Q: The target is the NIF system FeS cluster assembly NifU C-terminal domain-containing protein.

Target sequence: MTVSETIIEDALETMRPFLKKDGGDVELVSYENKVVTLKLLGACSTCSISHFTMKAGLEETIKNMLPEVLEVLAVE

Starting nanobody, numbered sequentially rather than by an antibody scheme: QLQLVESGGGLVQAGGSLRLSCTASGSTVIMGWFRQGPGKEREFVAYIIILLDRTYYADSVKGRFTISRDNAKNTLYLQMNSLKSEDTAVYYCAADDPSEHFRWVWGKGTRVTVSS

Predicted complex (target, then binder):
């Protein structure tokens, strides 16, 4: 695992408990060509948090920690 | 609503030292320092992943700057040693806000000027 992938995984790990409180989770699918691909898991059944809102926060964090990242994509 | 207040900027001679502080009004999981020099884009300086107690530094500051945190005071520090003229910048504290779905909050900045 590269240094950049380790940084991404560290960010996801520290955010995951908060996602799980809302019924969600996340996996890192890949980091290639400066594009981070995430898999958003679960559904928030008791809150107004959309898939879009979760992706937005994850993306902002990743880009601030790794400024070279061009894009963060979410897959299902 | 998370707020960040920086302090500790000033004028210092090259080779000198300065410590910046940033007090957070609430909880966060990642905090860091960014800076913007004259005519330059903002760049990261250092950040800490609080729960993992892991720190990361830009190559330009490794060995000279130390990031740390006082959890009881909700305060982030940046100890800057062996300062160089290229360290002249406005330094910003930034953090993610778990209560705002991990949207980031930025302080207003504190100016550091390093004279030769």
């Amino acid at each position: 695992m590269t240094v950049s992938e380790t940084i991404i995984e560290d960010a996801l790990e520290t955010m995951r408990p908060f996602l799980k409180k809302d019924g969600g989770d996340v996996e890192l699918v890949s980091y290639e060509n400066k594009v981070v691909t995430l898999k958003l898991l679960g559904a928030c059944s008791t809150c107004s948090i959309s898939h879009f809102t979760m992706k937005a926060g994850l993306e902002e964090t990743i880009k601030n920690m790794l400024p070279e990242v061009l894009e963060v994509l979410a897959v299902e | 609503q998370l707020q960040l207040v920086e302090s500790g900027g000033g004028l210092v001679q090259a080779g000198g030292s300065l410590r910046l502080s940033c007090t957070a009004s609430g909880s966060t999981v990642i905090m860091g320092w960014f800076r913007q020099g004259p005519g330059k884009e903002r760049e990261f300086v250092a950040y800490i992943i609080i729960l993992l107690d892991r720190t990361y530094y830009a190559d330009s500051v490794k060995g000279r700057f130390t990031i740390s945190r006082d959890n009881a005071k909700n305060t982030l520090y940046l100890q800057m040693n062996s300062l160089k003229s290229e360290d002249t910048a406005v330094y910003y504290c930034a953090a993610d806000d778990p209560s705002e779905h991990f949207r980031w909050v930025w302080g207003k900045g504190t100016r550091v000027t390093v004279s030769s």

A: All structures and binding effects discussed here are computed predictions, not measurements.

Q: What does mutating the binder's isoleucine 49 to valine do?

A: The modelled interface improves, and this variant becomes the parent sequence. Ile49 lies against the target's Asp10, Thr14 and Met65, whereas valine, one carbon smaller, touches only Thr14. A smaller branched side chain may let its neighbours settle more comfortably against the target helix.

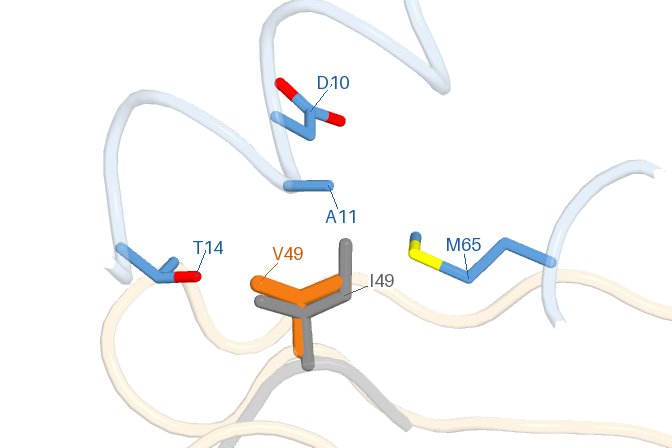
Isoleucine 49 to valine, with the old side chain in gray, the new in orange, and target Asp10, Ala11, Thr14 and Met65 in blue. Dashes in these pictures mark polar contacts in a single prediction; the description keeps to bonds found in a majority of the models.

Q: What about leucine 52 to tyrosine together with proline 98 to isoleucine?

A: The pair is predicted to weaken binding greatly. In the parent sequence, Leu52 meets target Asp10 and Thr14, and Pro98 rests on target Phe18. The variant cannot be placed reliably on the target, and the effects of its two mutations cannot be separated.

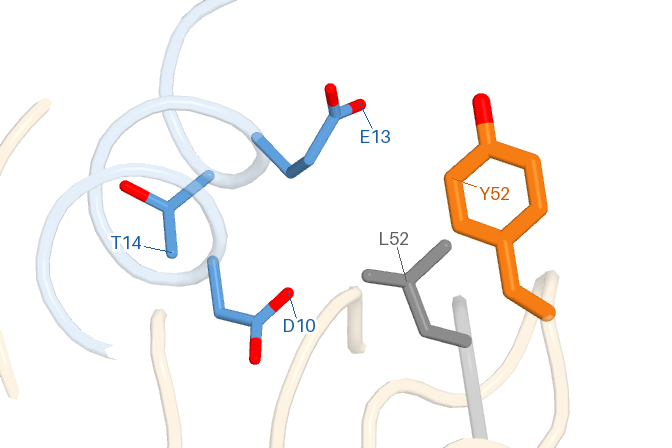
Leucine 52 to tyrosine, near target Asp10, Glu13 and Thr14.

Q: How does tyrosine 56 to leucine fare?

A: It is expected to reduce affinity sharply. Tyr56 leans on target Ile7 and hydrogen-bonds to Asp10. Leucine reaches target Thr6 and Ile7 but cannot form that bond, and the binder shifts, pulling its Val29 away from target Phe18. The tyrosine hydroxyl may help set the binder's position.

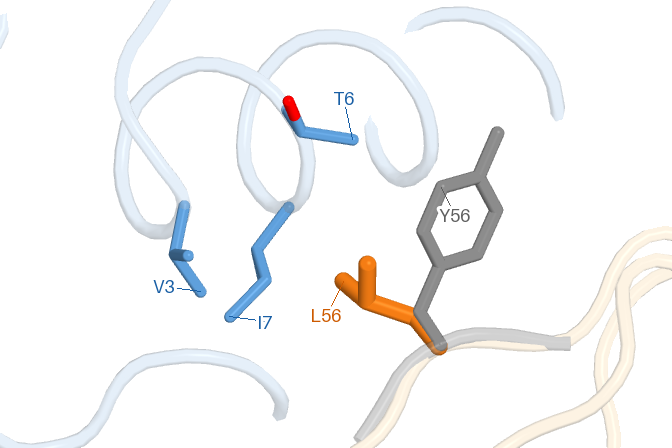
Tyrosine 56 to leucine beside target Val3, Thr6 and Ile7, with the old binder superimposed on the new pose.

Q: And isoleucine 30 to leucine?

A: The modelled interface deteriorates. Both side chains touch target Met65, but leucine trades Ala11 for Thr14. The binder moves, and its Val29, Val49 and Leu52 lose contacts while others form. Since these residues are isomers, the preference probably reflects shape.

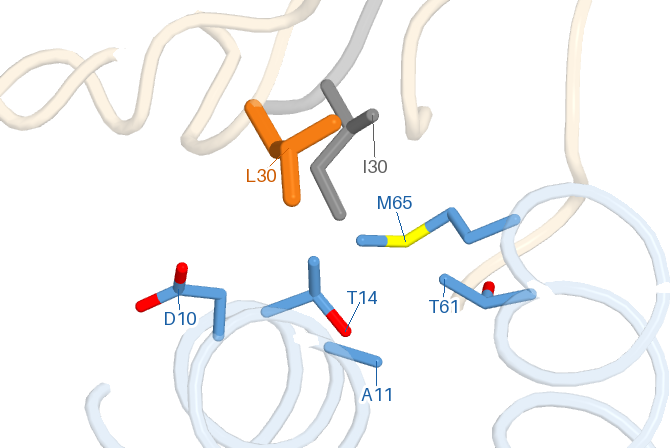
Isoleucine 30 to leucine, among target residues including Ala11, Thr14 and Met65.

Q: What happens with tyrosine 47 to phenylalanine?

A: This mutation is predicted to be neutral, and the parent sequence keeps tyrosine. Either ring sits against target Met65, suggesting that the hydroxyl adds little in this setting.

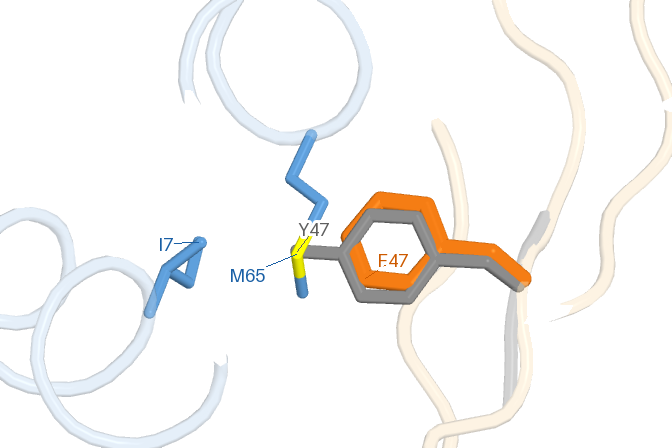
Tyrosine 47 to phenylalanine, with target Ile7 and Met65.

Q: What is the effect of tyrosine 56 to glutamate?

A: It is predicted to be strongly deleterious, with no dependable binding arrangement. Glutamate removes the ring that covers target Ile7 and replaces a hydrogen-bond donor to target Asp10 with a negative charge, which plausibly repels that aspartate.

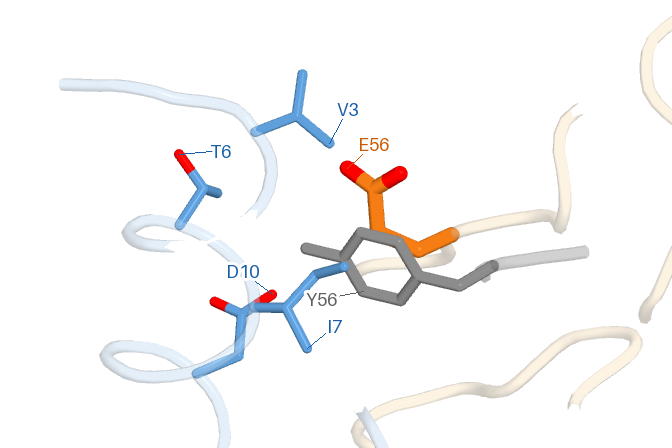
Tyrosine 56 to glutamate, near target Thr6, Ile7 and Asp10.

Q: Suppose leucine 52 to phenylalanine is combined with tyrosine 56 to valine?

A: Predicted binding is much weaker, and the binder's placement becomes uncertain. Valine cannot reproduce the hydrogen bond from Tyr56 to target Asp10, while phenylalanine adds bulk where Leu52 meets target Asp10 and Thr14. Either mutation, or both, could be responsible.

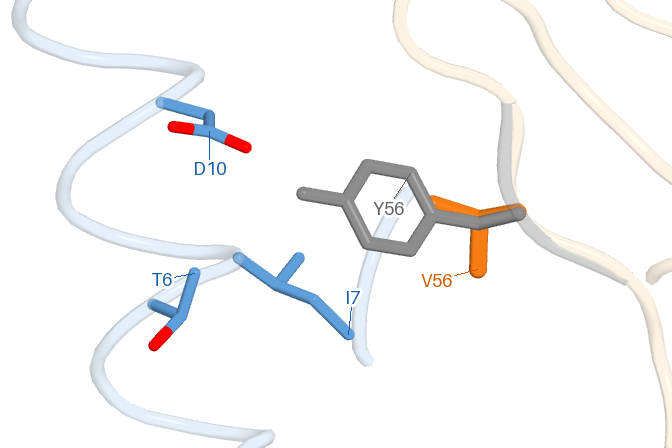
Tyrosine 56 to valine by target Thr6, Ile7 and Asp10, with the variant overlaid on the earlier pose.

Q: What does tryptophan 104 to phenylalanine do?

A: A large drop in affinity is expected. Trp104 spreads across target Glu60, Thr61 and Asn64, with a hydrogen bond to Thr61 and a backbone hydrogen bond to Glu60. The variant yields no trustworthy complex, perhaps because phenylalanine offers less surface and lacks the indole NH.

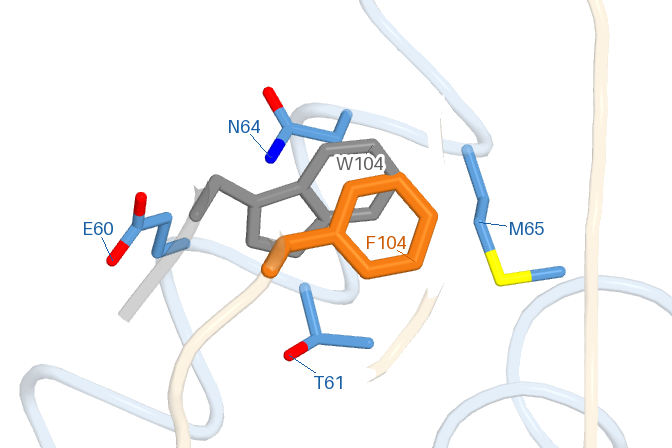
Tryptophan 104 to phenylalanine, alongside target Glu60, Thr61, Asn64 and Met65.

Q: And valine 49 to proline?

A: The modelled interface deteriorates severely. Val49 touches target Thr14, but the proline variant has no reliable pose to compare. Proline removes a backbone NH and restricts the chain, so it may distort this stretch of the nanobody.

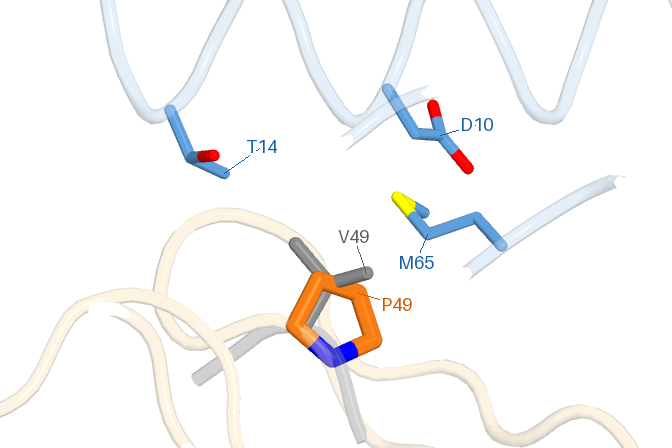
Valine 49 to proline, overlaid on the earlier pose, with target Asp10, Thr14 and Met65.

Q: How about phenylalanine 102 to glycine?

A: That is predicted to weaken binding substantially. The Phe102 ring nestles against target Met15, Phe18 and Gly57. Glycine gains a backbone hydrogen bond to target Thr61, which apparently cannot make up for leaving that hydrophobic patch uncovered.

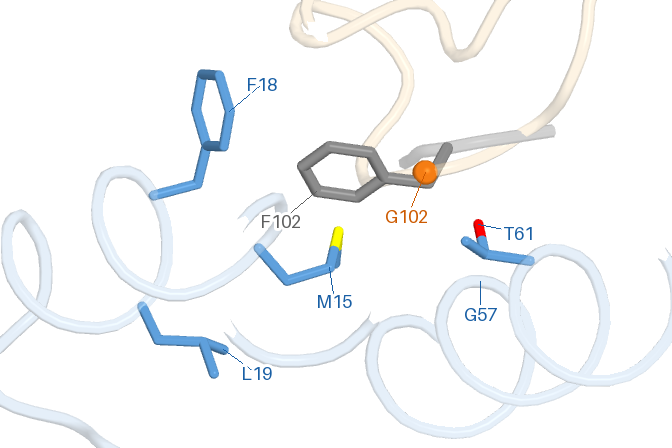
Phenylalanine 102 to glycine, near target Met15, Phe18, Gly57 and Thr61.

Q: What follows from arginine 54 to histidine?

A: Expected affinity falls steeply. Arg54 forms a salt bridge with target Asp10. Histidine still touches and hydrogen-bonds to that aspartate, but it is shorter and mostly uncharged at neutral pH, which suggests that the charge pairing matters.

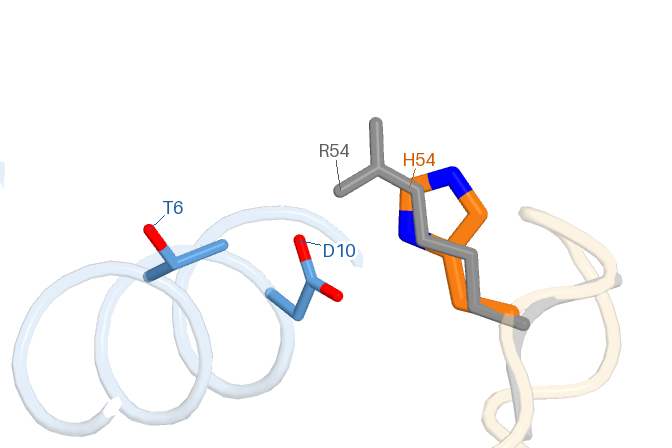
Arginine 54 to histidine, with target Thr6 and Asp10.

Q: What about valine 29 to threonine plus aspartate 96 to leucine?

A: Together they are predicted to strengthen binding, and both enter the parent sequence. Thr29 keeps valine's contact with target Phe18, and also touches Thr14 and hydrogen-bonds to its backbone. Asp96 only grazes target Thr61, whereas Leu96 lies against target Thr14 and Met15. Elsewhere, binder Leu51 reaches target Pro17, though binder Trp104 loses its backbone bond to target Glu60. The new hydrogen bond and the swap of a charge for a hydrophobic side chain could each help, but neither is isolated here.

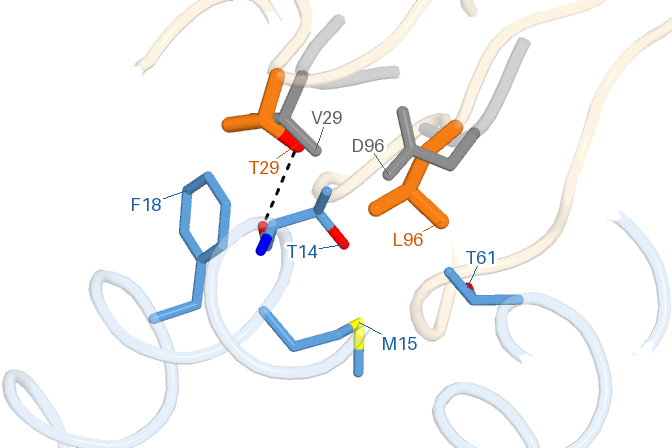
Valine 29 to threonine and aspartate 96 to leucine, with target Thr14, Met15, Phe18 and Thr61.

Q: From that parent sequence, what does threonine 29 to aspartate do?

A: It is predicted to be highly deleterious. Aspartate stays against target Thr14 but loses both the backbone hydrogen bond and the contact with target Phe18. A carboxylate lacks threonine's hydroxyl donor and methyl group, and its charge probably suits this aromatic neighbourhood poorly.

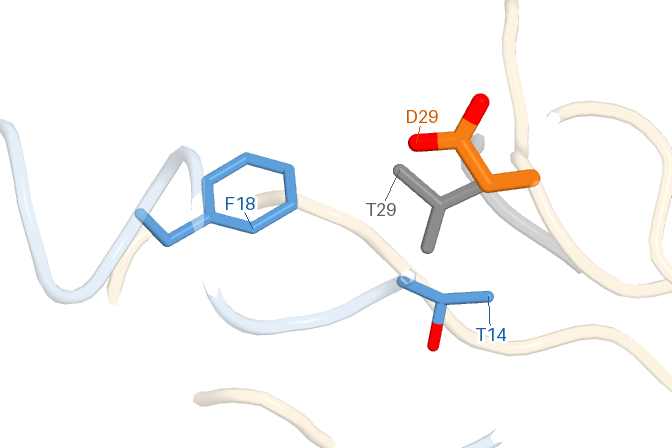
Threonine 29 to aspartate, beside target Thr14 and Phe18.

Q: And isoleucine 30 to tyrosine with arginine 54 to asparagine?

A: This variant is expected to reduce affinity greatly, and its pose is unresolved. Tyrosine may crowd the space Ile30 fills between target Thr14 and Met65, while asparagine cannot keep the salt bridge to target Asp10. Their separate contributions are unknown.

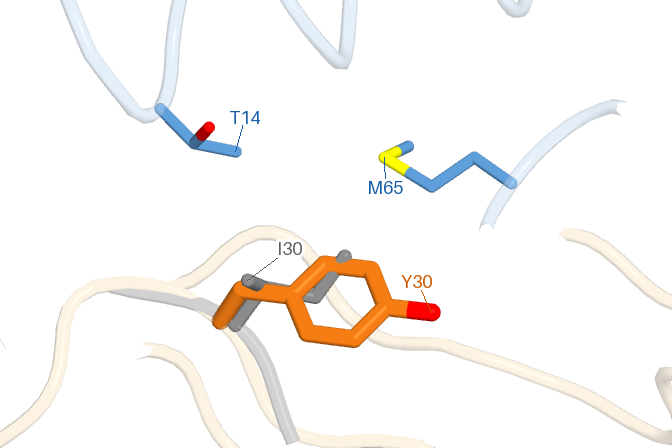
Isoleucine 30 to tyrosine, near target Thr14 and Met65.

Q: How does tryptophan 104 to asparagine turn out?

A: Binding is predicted to weaken drastically, with no convincing placement on the target. Asparagine can donate a hydrogen bond, but it is too small to cover target Glu60, Thr61 and Asn64 as the indole does. Taken with the phenylalanine variant, this suggests that neither a smaller ring nor a polar group suffices.

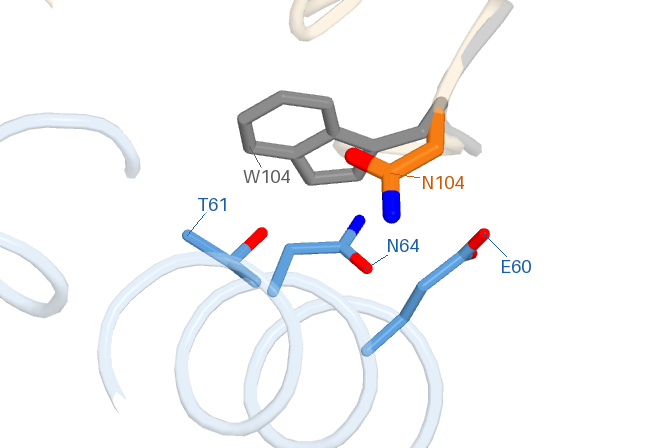
Tryptophan 104 to asparagine, superimposed on the earlier pose, with target Glu60, Thr61 and Asn64.

Q: What about threonine 55 to isoleucine?

A: Predicted affinity is essentially unchanged, so threonine stays. Neither side chain makes a lasting contact with the target, which likely explains the indifference.

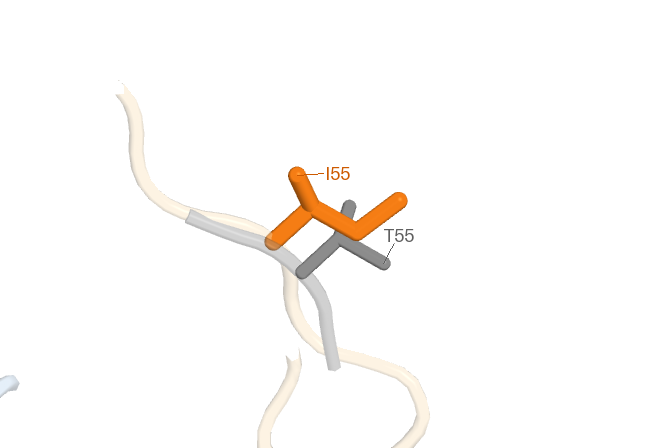
Threonine 55 to isoleucine, with no target residue close enough to draw.

Q: What comes of isoleucine 30 to leucine alongside leucine 52 to phenylalanine?

A: The modelled interface deteriorates markedly. Leu30 keeps target Met65 but loses Thr14, while Phe52 meets target Asp10 and Glu13 just as Leu52 does. Binder Leu51 also parts from target Pro17. Leu30 alone is unfavorable in an earlier parent sequence, so it may contribute, but Phe52 could too.

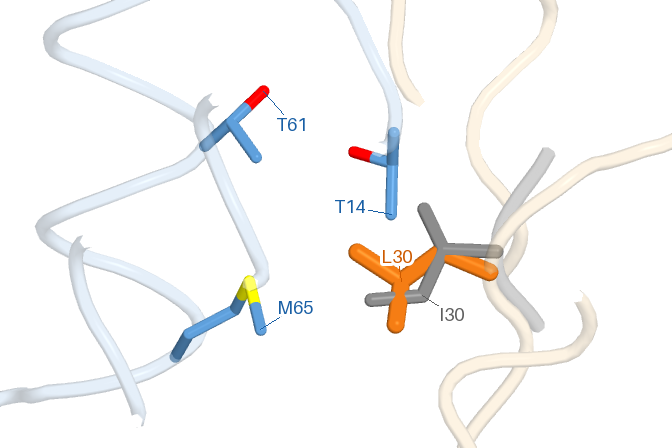
Isoleucine 30 to leucine, with target Thr14, Thr61 and Met65.

Q: And isoleucine 30 to asparagine?

A: The prediction is strongly deleterious, and no clear binding mode emerges. Ile30 supplies a nonpolar surface to target Thr14 and Met65. An amide there would probably have to shed water without finding good hydrogen-bond partners.

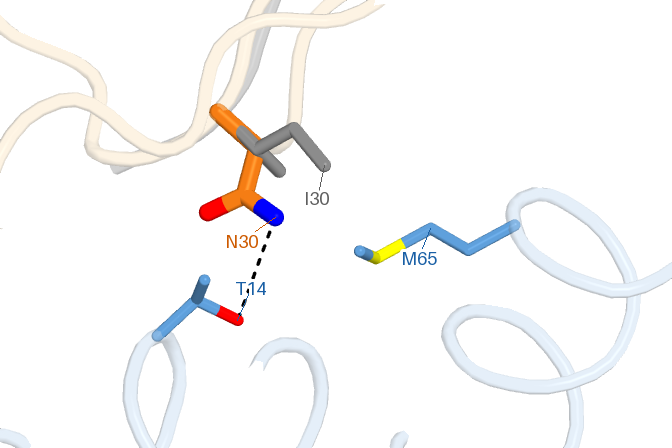
Isoleucine 30 to asparagine, beside target Thr14 and Met65.

Q: What does leucine 51 to isoleucine do?

A: It is expected to enhance affinity and is carried forward. Both side chains rest on target Pro17, so the contacts alone do not explain the gain.

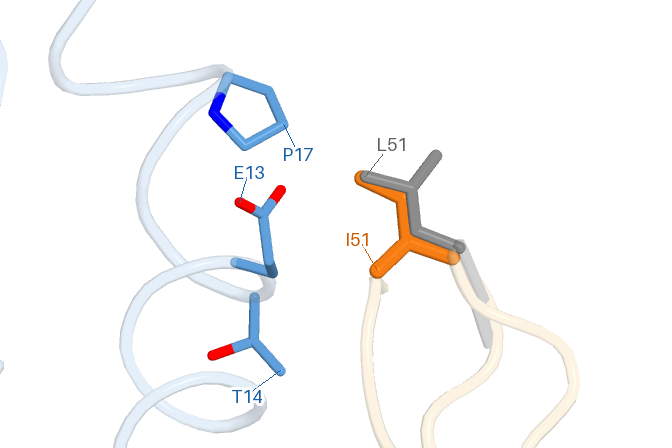
Leucine 51 to isoleucine, near target Glu13, Thr14 and Pro17.

Q: Which design comes out best overall?

A: It combines valine 29 to threonine, isoleucine 49 to valine, leucine 51 to isoleucine and aspartate 96 to leucine. Its interface is modelled with confidence and is predicted to be far better than the starting one.

Final sequence: QLQLVESGGGLVQAGGSLRLSCTASGSTTIMGWFRQGPGKEREFVAYIVIILDRTYYADSVKGRFTISRDNAKNTLYLQMNSLKSEDTAVYYCAALDPSEHFRWVWGKGTRVTVSS

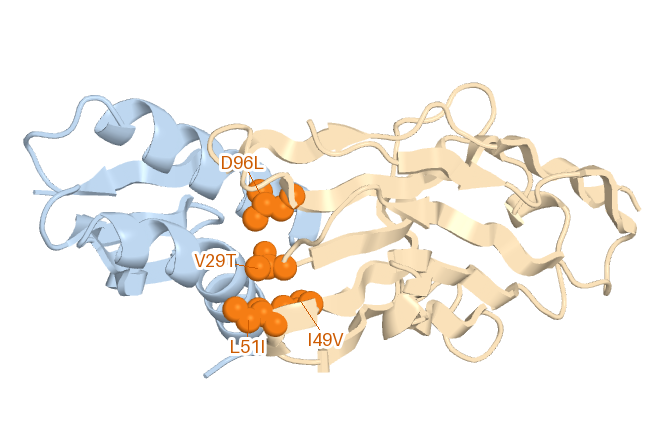
The whole final complex, with the target in pale blue, the binder in pale orange and side chains that differ from the start as orange spheres.

Q: What does this target want from a binder?

A: The predictions favor closely fitted hydrophobic side chains across its helices, held by well-placed polar groups. On the binder, that means an aromatic Phe102 against target Met15, Phe18 and Met54, and a broad Trp104 across target Glu60, Thr61 and Asn64, hydrogen-bonding to Thr61. Target Asp10 is best served by the positive charge of binder Arg54 and the hydroxyl of binder Tyr56, whose ring also covers target Ile7.

Around target Thr14, the predictions favor the binder's beta-branched Ile30, compact Val49, and Thr29 paired with Leu96, with Ile51 reaching target Pro17. Binder position 47 accepts either tyrosine or phenylalanine, and position 55 tolerates isoleucine. The changes predicted to harm binding, and so worth avoiding, include shrinking the aromatics at 56, 102 or 104, removing the charge at 54, putting acids at 29 or 56, introducing proline at 49, and altering the shape or polarity of position 30.